# Substitutions in a nanobody designed against a RovC-like protein

The target was the T6SS transcription factor RovC-like DNA binding domain-containing protein from an unclassified Mesorhizobium.

Target sequence: MCFHDFWWAVLKPLLDPDVADVAPDAPILTGYDEERLLTYIRLLDAAAEDADWREVARIVLHIDPEQEPERAFRSWETHVARARWMTTNGYRYLLAGGAPH

Starting nanobody (numbered sequentially, not by an antibody scheme): QVQLQESGGGLVQPGGSLRLSCAASGFTIPFAVLSWVRQAPGEGREWVSSIVVPGNDAYYADSVKGRFTIARDNVKNTLYLLMDSLKSDDTAVYYCARVGVYGLSGPTSWGQGTQVTVSS

Structure prediction before any mutation:
């Protein structure tokens, strides 16, 4: 089994949650963030590829940018900002606390 | 701009153990999906294990479950593969990789690999 087939058959269905219309902006890690780590990684990877925000909203956030353009853009904008905060600040809560094992 | 370097391979008897290391360097924060992949002579690359960092979610191929453990040092940019109960079928070059998870591109960065040889 190549890695690509494993990724789509096993990993992606487990790690593709719906998102809120607006991401958290708290200065601390939230439970919402812990449940959406892969979502944030996907958003950062998309940004590194210069992906169109409309495509990202449809694929990663599950919001149709043609039917709900304002909701889609706001969700994309706030979740990308939160993902970047995770790389500079939020990850420290995961390293320092280590969730209970 | 993550650079990956595997180490810790070697010759070991069946039933033995090894710990592989993957050192990551550069400016990239370890907020990623990291994987171990192996390639035996004359075979394609086989997925071994993945971890979503900095979280605790780890995944294993059926062929290594219960024998291999993927781990990460919470302070360092270092990924480990702890291999126990090694068998001749585990002989391969082992690579660590960072996996892109937006498109369908799969692993986007590879190390040079480390040879593991299980032989009596």

Nothing was measured; all structures and effects on binding were computed.

## G100->K and L104->W

The CDR3 substitutions G100->K and L104->W left predicted binding about the same. Where L104 had rested on target W8, tryptophan also reached W7, K12 and R42 and made a backbone hydrogen bond to H4. K100 lay against target D45. The added contacts brought no clear benefit, so the starting design remained the parent.

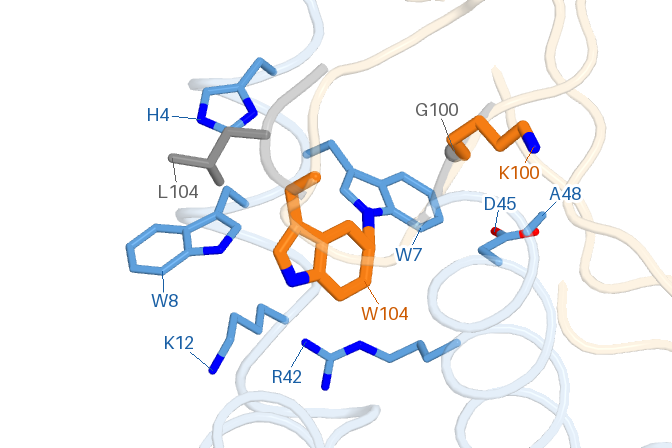
L104->W and G100->K, with old side chains gray, new ones orange, and target residues including W7, W8 and D45 blue. Each close-up shows one of several predicted models, with close polar atoms joined by dashes; only those that persist from model to model count as bonds in the text.

## A32->R and V101->K

The calculation strongly disfavored A32->R with V101->K. In CDR3, V101 had nestled among target W7, L38, I41 and R42, its backbone hydrogen-bonded to R42 and D45, while A32 in CDR1 grazed target I41. The variant had no reliable pose, perhaps because long, positive side chains suited this largely hydrophobic patch poorly.

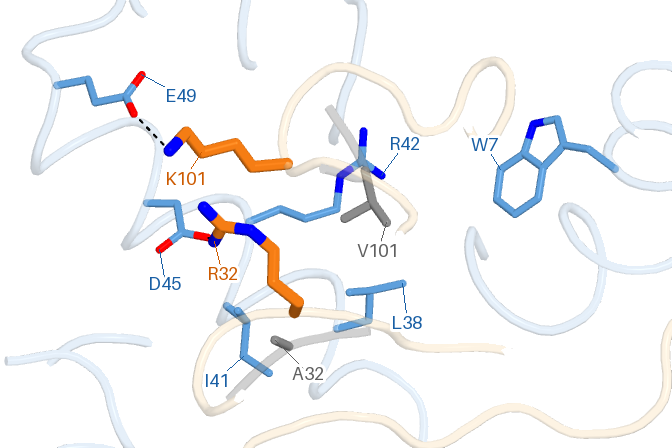
V101->K and A32->R with target W7, L38, I41 and R42.

## S35->D and R98->I

S35->D with R98->I was predicted to weaken binding greatly, and the complex became uncertain. S35 in CDR1 and R98 in CDR3 had only brushed target F3 and D45, respectively. Such light contacts explained little, although losing a positive charge near D45 may have mattered.

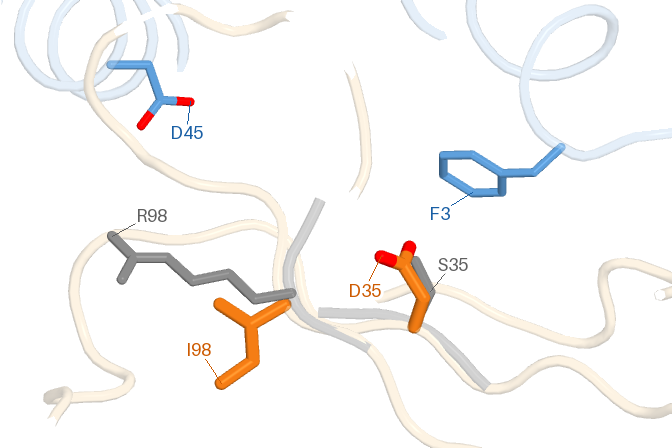
S35->D and R98->I laid onto the parent's pose, with target F3 and D45.

## F31->L and V101->Y

Pairing F31->L with V101->Y was disfavored by the calculation. F31 in CDR1 had covered target I41, L44, M86 and T87; leucine kept only I41 and M86. The nanobody shifted, and Y101 took over target D45, A46 and A51 from its neighbor Y102, suggesting that the tyrosines competed for one site.

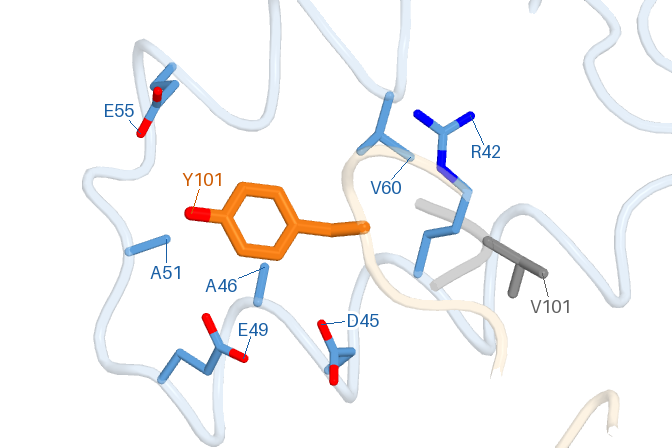
V101->Y with target D45, A46 and A51, the parent laid onto the new pose.

## V53->L and P54->Y

The CDR2 substitutions V53->L and P54->Y made no real difference to predicted binding. Both larger side chains reached target L37, and Y54 kept proline's contact with target L94. Extra hydrophobic contact here apparently offered little, and the parent was retained.

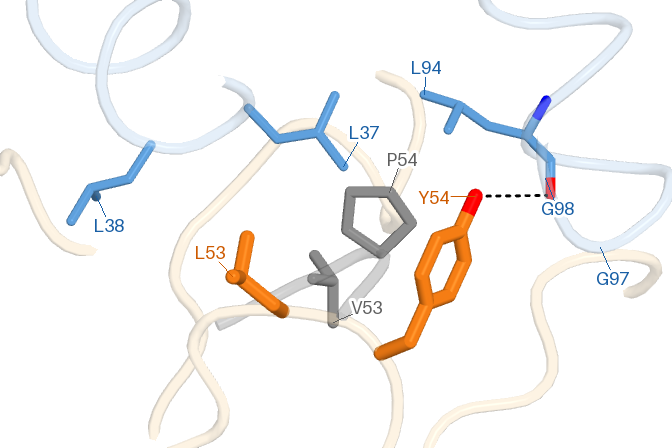
P54->Y and V53->L with target L37, L38 and L94, the parent laid onto the new pose.

## Y102->L and L104->H

Weaker binding was predicted for Y102->L with L104->H. Y102 had spanned target D45, A46, A51, V56 and V60 and hydrogen-bonded to E55, whereas leucine reached only A46, V56 and I59. H104 merely skimmed target H4 and W8, and the pose moved, pulling framework W47 off target F3 and F6. Either substitution could have been responsible.

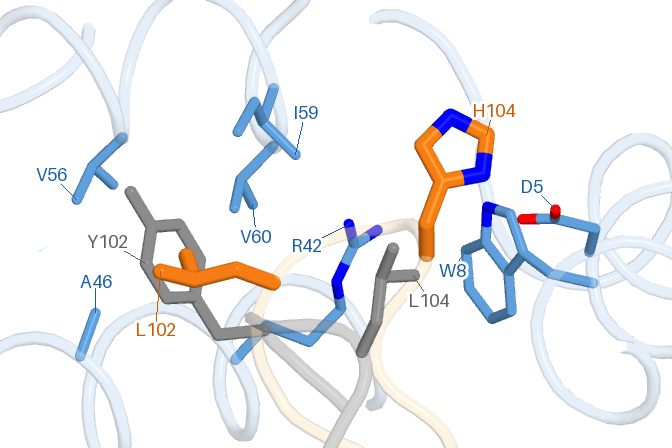
Y102->L and L104->H with target W8, A46, V56 and I59.

## G55->P and V101->Y

The variant carrying G55->P and V101->Y was disfavored by the calculation and could not be placed with confidence. G55 had sat at the edge of target L37. Proline may have strained CDR2, or tyrosine may have been too bulky for valine's place beside target I41.

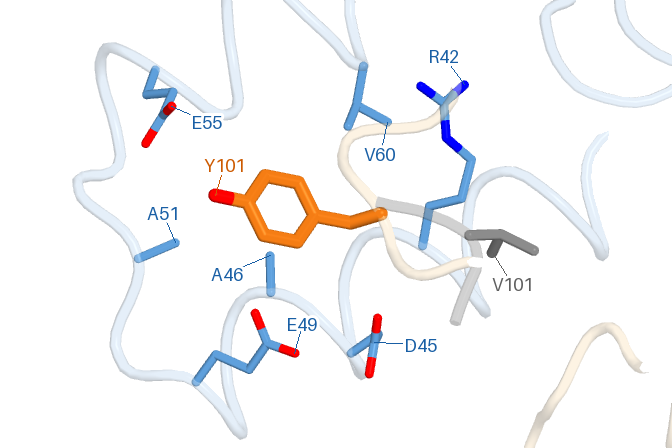
V101->Y with target R42, D45, A46 and V60.

## Y59->F and V101->Y

Combining Y59->F with V101->Y was predicted to weaken binding sharply. Y59 in CDR2 had lain against target L11 and L14, but no dependable pose showed what removing its hydroxyl did. Every variant with Y101 had fared worse, which cast suspicion on that substitution without isolating it.

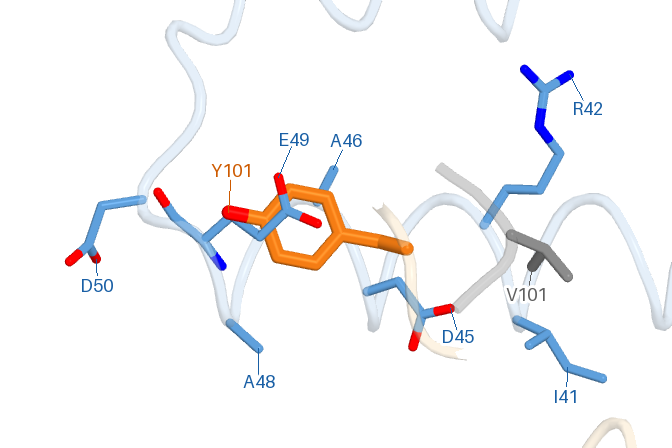
V101->Y laid onto the parent's pose, with target I41, R42 and D45.

## G100->L and Y102->K

G100->L with Y102->K was heavily disfavored by the calculation, leaving the binding geometry unresolved. Lysine probably replaced the aromatic ring poorly against target A46, V56 and V60. Leucine may also have restricted CDR3 where glycine had just grazed target D45.

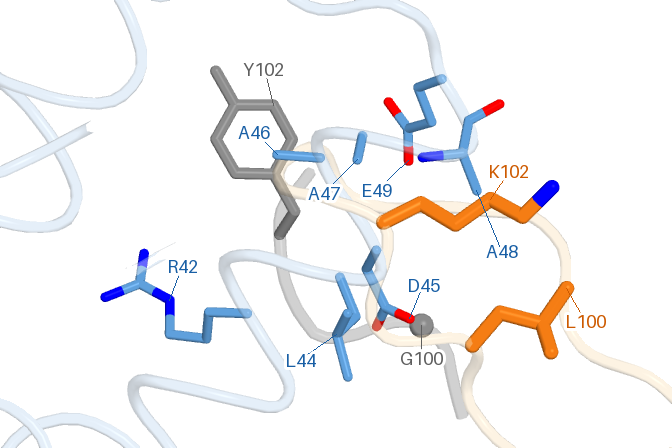
Y102->K and G100->L laid onto the parent's pose, with target R42, D45 and A46.

## G100->Y and V101->N

Much weaker binding was predicted for G100->Y with V101->N, and no convincing pose emerged. Asparagine is close to valine in size but polar, so it plausibly matched target L38 and I41 badly. The bulk of Y100 could have contributed too.

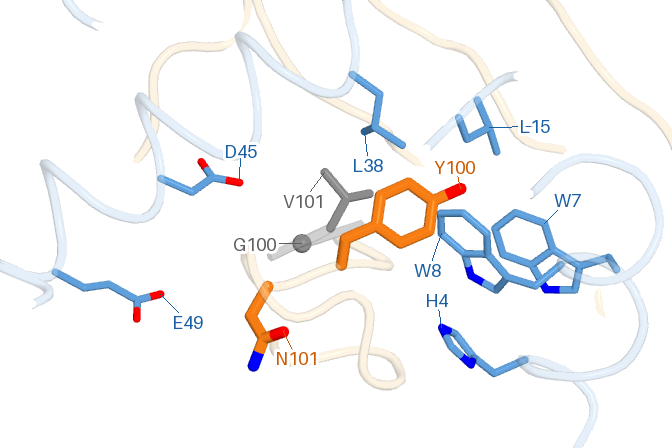
V101->N and G100->Y with target W7, W8, L38 and D45.

## G100->H and G103->T

The calculation favored G100->H with G103->T, and this variant became the parent. H100 met target D45 as lightly as glycine had, and T103 traded a glancing contact with target W8 for one with I59. Binder Y102 gained target I59 but lost its hydrogen bond to E55. These contacts did not explain the gain; replacing the glycines may have steadied CDR3.

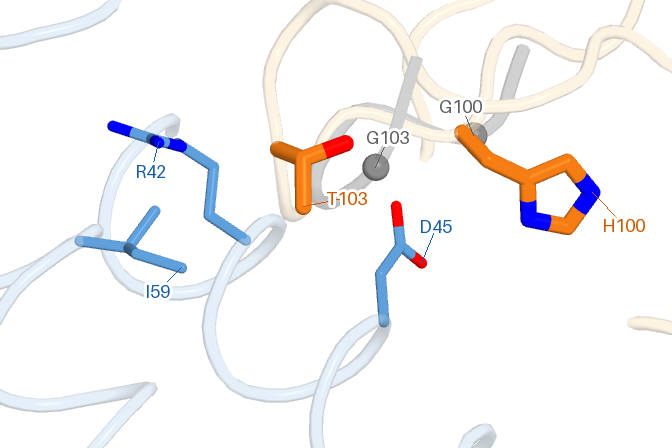
G103->T and G100->H with target R42, D45 and I59.

## G55->I and Y102->W

G55->I with Y102->W was predicted to weaken binding substantially. I55 hardly reached target L37 and L38. W102 kept most of tyrosine's partners and hydrogen-bonded to target E49, though it lost V60. The contacts offered no clear reason for so large a decline.

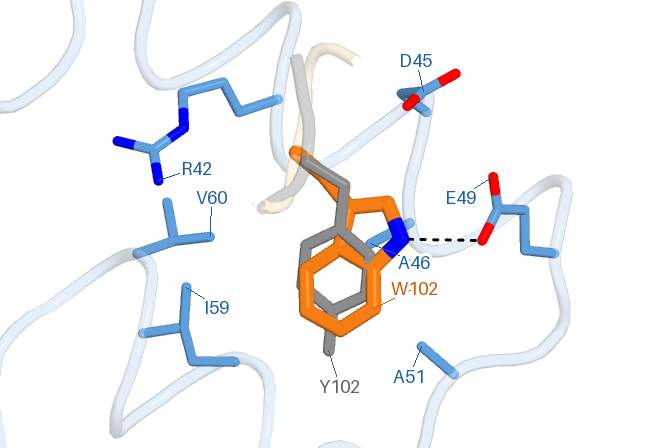
Y102->W with target R42, D45, E49 and I59.

## F31->L and P54->S

Stronger binding was predicted for F31->L with P54->S, and both were carried forward. L31 held only target M86 and T87, while S54 gave up proline's contacts with target L37, Y91 and L94. The nanobody shifted, however, bringing its T28, V53 and N74 onto target Y91, L37 and L95, respectively. That repositioning may have outweighed the losses.

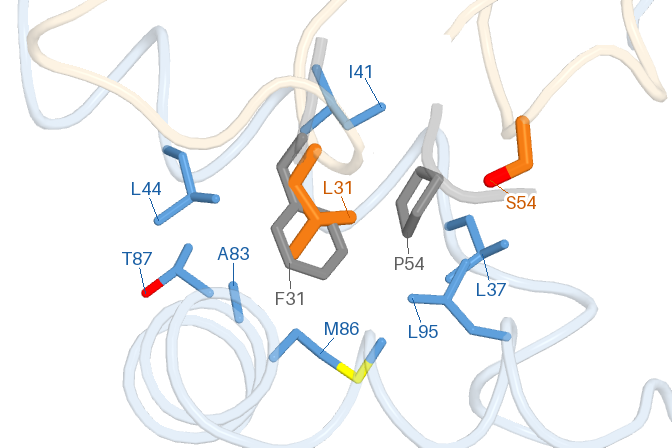
F31->L and P54->S with target L37, M86, T87 and L95.

## L31->Y and Y102->W

L31->Y with Y102->W was strongly disfavored by the calculation, and the variant's placement was unreliable. Both substitutions added bulk, one beside target M86 and T87 and the other against target A46, V56 and V60, so crowding at either site was possible.

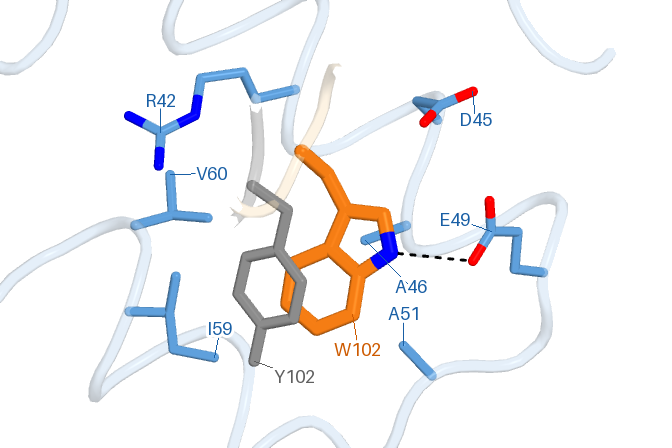
Y102->W with target D45, A46, I59 and V60.

## Y102->W and L104->D

Predicted binding weakened greatly with Y102->W and L104->D. W102 retained tyrosine's contacts and added target E55, and D104 lay on target W7 as leucine had. A carboxylate against an aromatic ring may have been costly to desolvate, although every variant containing W102 had fared badly.

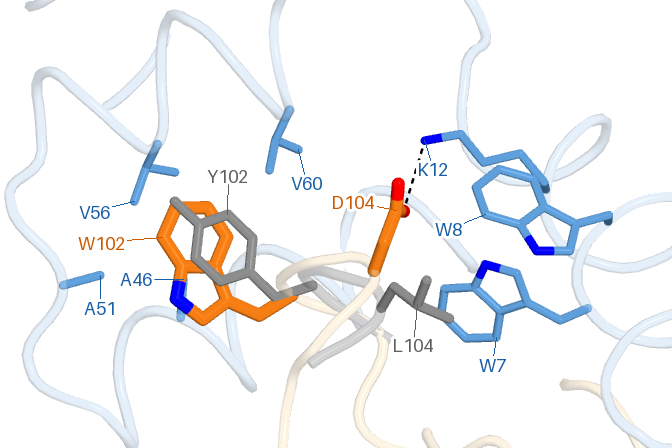
Y102->W and L104->D with target W7, W8, A46 and V56.

## L31->Y and V99->I

The calculation disfavored L31->Y with V99->I by a wide margin. Y31 left target M86 and T87 to hydrogen-bond with the backbone of L95 and A96, and CDR3 residue 99 moved from target F3 to W7 as the pose changed. The tyrosine hydroxyl may have been poorly tolerated in the mostly nonpolar site.

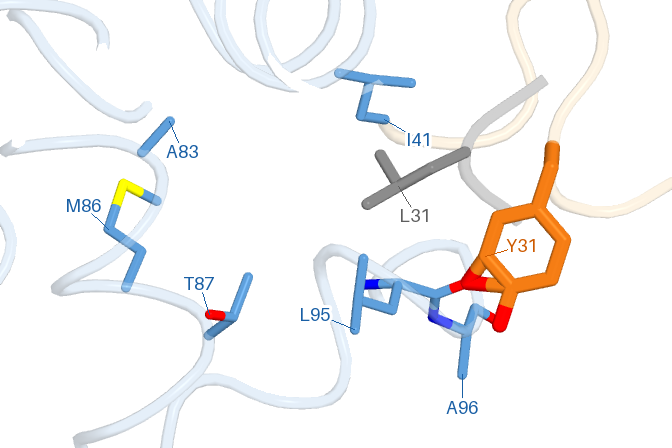
L31->Y with target M86, T87, L95 and A96.

## H100->L and T103->G

Together, H100->L and T103->G were predicted to weaken binding markedly. In this parent, H100 lay against target D45 and E49 and hydrogen-bonded to E49, which a leucine side chain cannot do. G103 lost threonine's faint contact with target W7. Both the missing polar contact and a looser loop were plausible causes.

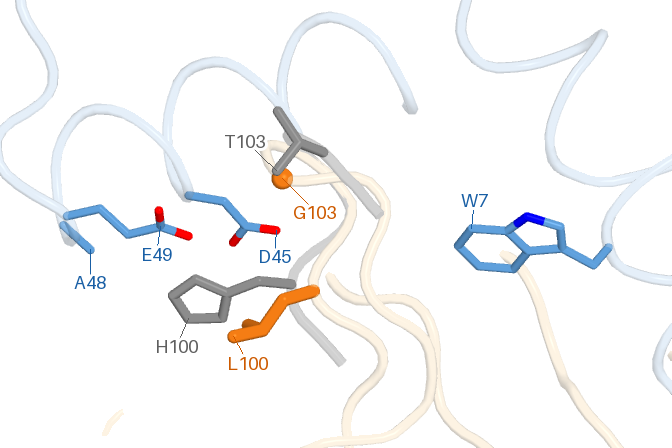
H100->L and T103->G with target W7, D45 and E49.

## L31->F and A58->M

L31->F with A58->M was favored by the calculation and became the parent. The restored phenylalanine kept target M86 and T87 and added L37, Y40, I41, L44 and L94. Framework W47 also gained a backbone hydrogen bond with target M1. M58 in CDR2 made no lasting contact, so F31 seemed the likelier contributor, though an indirect effect of methionine remained possible.

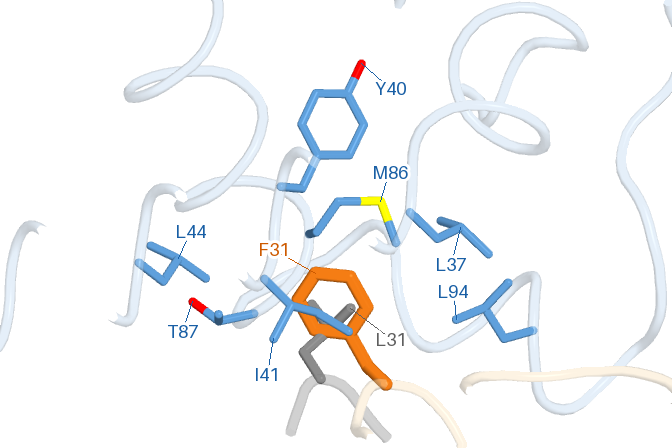
L31->F with target L37, Y40, I41, L44 and M86.

## F31->G and Y59->F

A large loss of binding was predicted for F31->G with Y59->F, and no trustworthy pose remained. Glycine removed the ring that had filled the hydrophobic site around target I41 and M86. That probably mattered more than the hydroxyl of Y59, which had rested on target V10 and L14, but the effects were not separated.

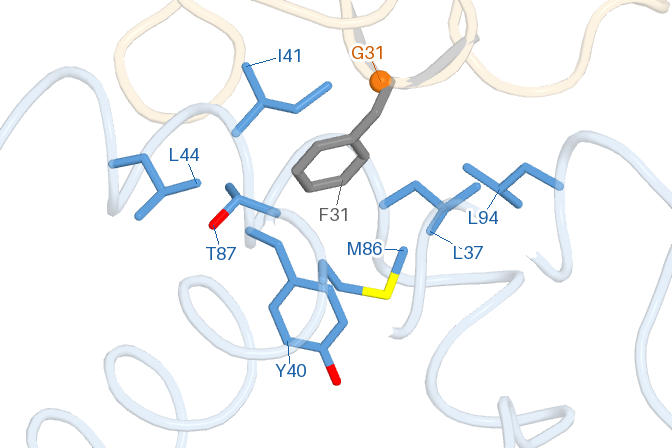
F31->G laid onto the parent's pose, with target I41, L44 and M86.

## What the predictions favor

The best design carried P54->S, A58->M, G100->H and G103->T, with F31 restored. It was strongly favored over the start, and its interface was modelled with confidence.

Final sequence: QVQLQESGGGLVQPGGSLRLSCAASGFTIPFAVLSWVRQAPGEGREWVSSIVVSGNDMYYADSVKGRFTIARDNVKNTLYLLMDSLKSDDTAVYYCARVHVYTLSGPTSWGQGTQVTVSS

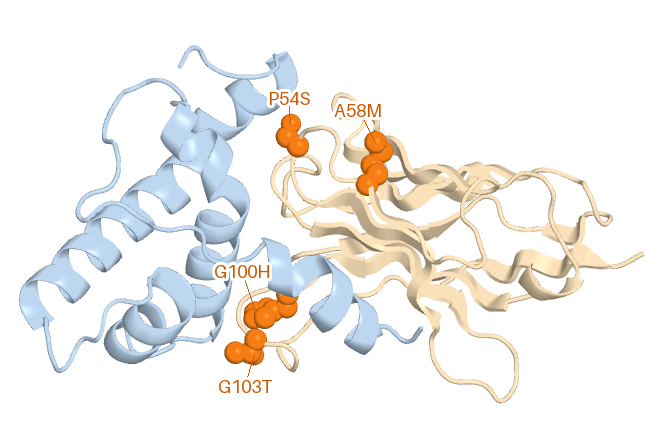
The final complex, with the target pale blue, the nanobody pale orange and side chains that differ from the start as orange spheres.

Because substitutions came in pairs, preferences at single positions remained inferences. The predictions favored phenylalanine at binder position 31, in the hydrophobic site around target L37, I41, L44 and M86. In CDR3, they favored compact, nonpolar V101 against target I41, its backbone bonded to R42 and D45, and Y102 across target A46, A51, V56, I59 and V60.

Polar partners suited the target's acidic residues: binder R98 formed a salt bridge with D45, and binder H100, favored alongside T103, hydrogen-bonded to E49. The binder's hydrophobic and aromatic W47, Y59, V99 and L104 covered the target's N-terminal helical region.

The calculation disfavored variants with glycine or tyrosine at binder position 31; lysine, asparagine or tyrosine at 101; leucine, lysine or tryptophan at 102; and histidine or aspartate at 104. Larger side chains often added contacts without strengthening predicted binding.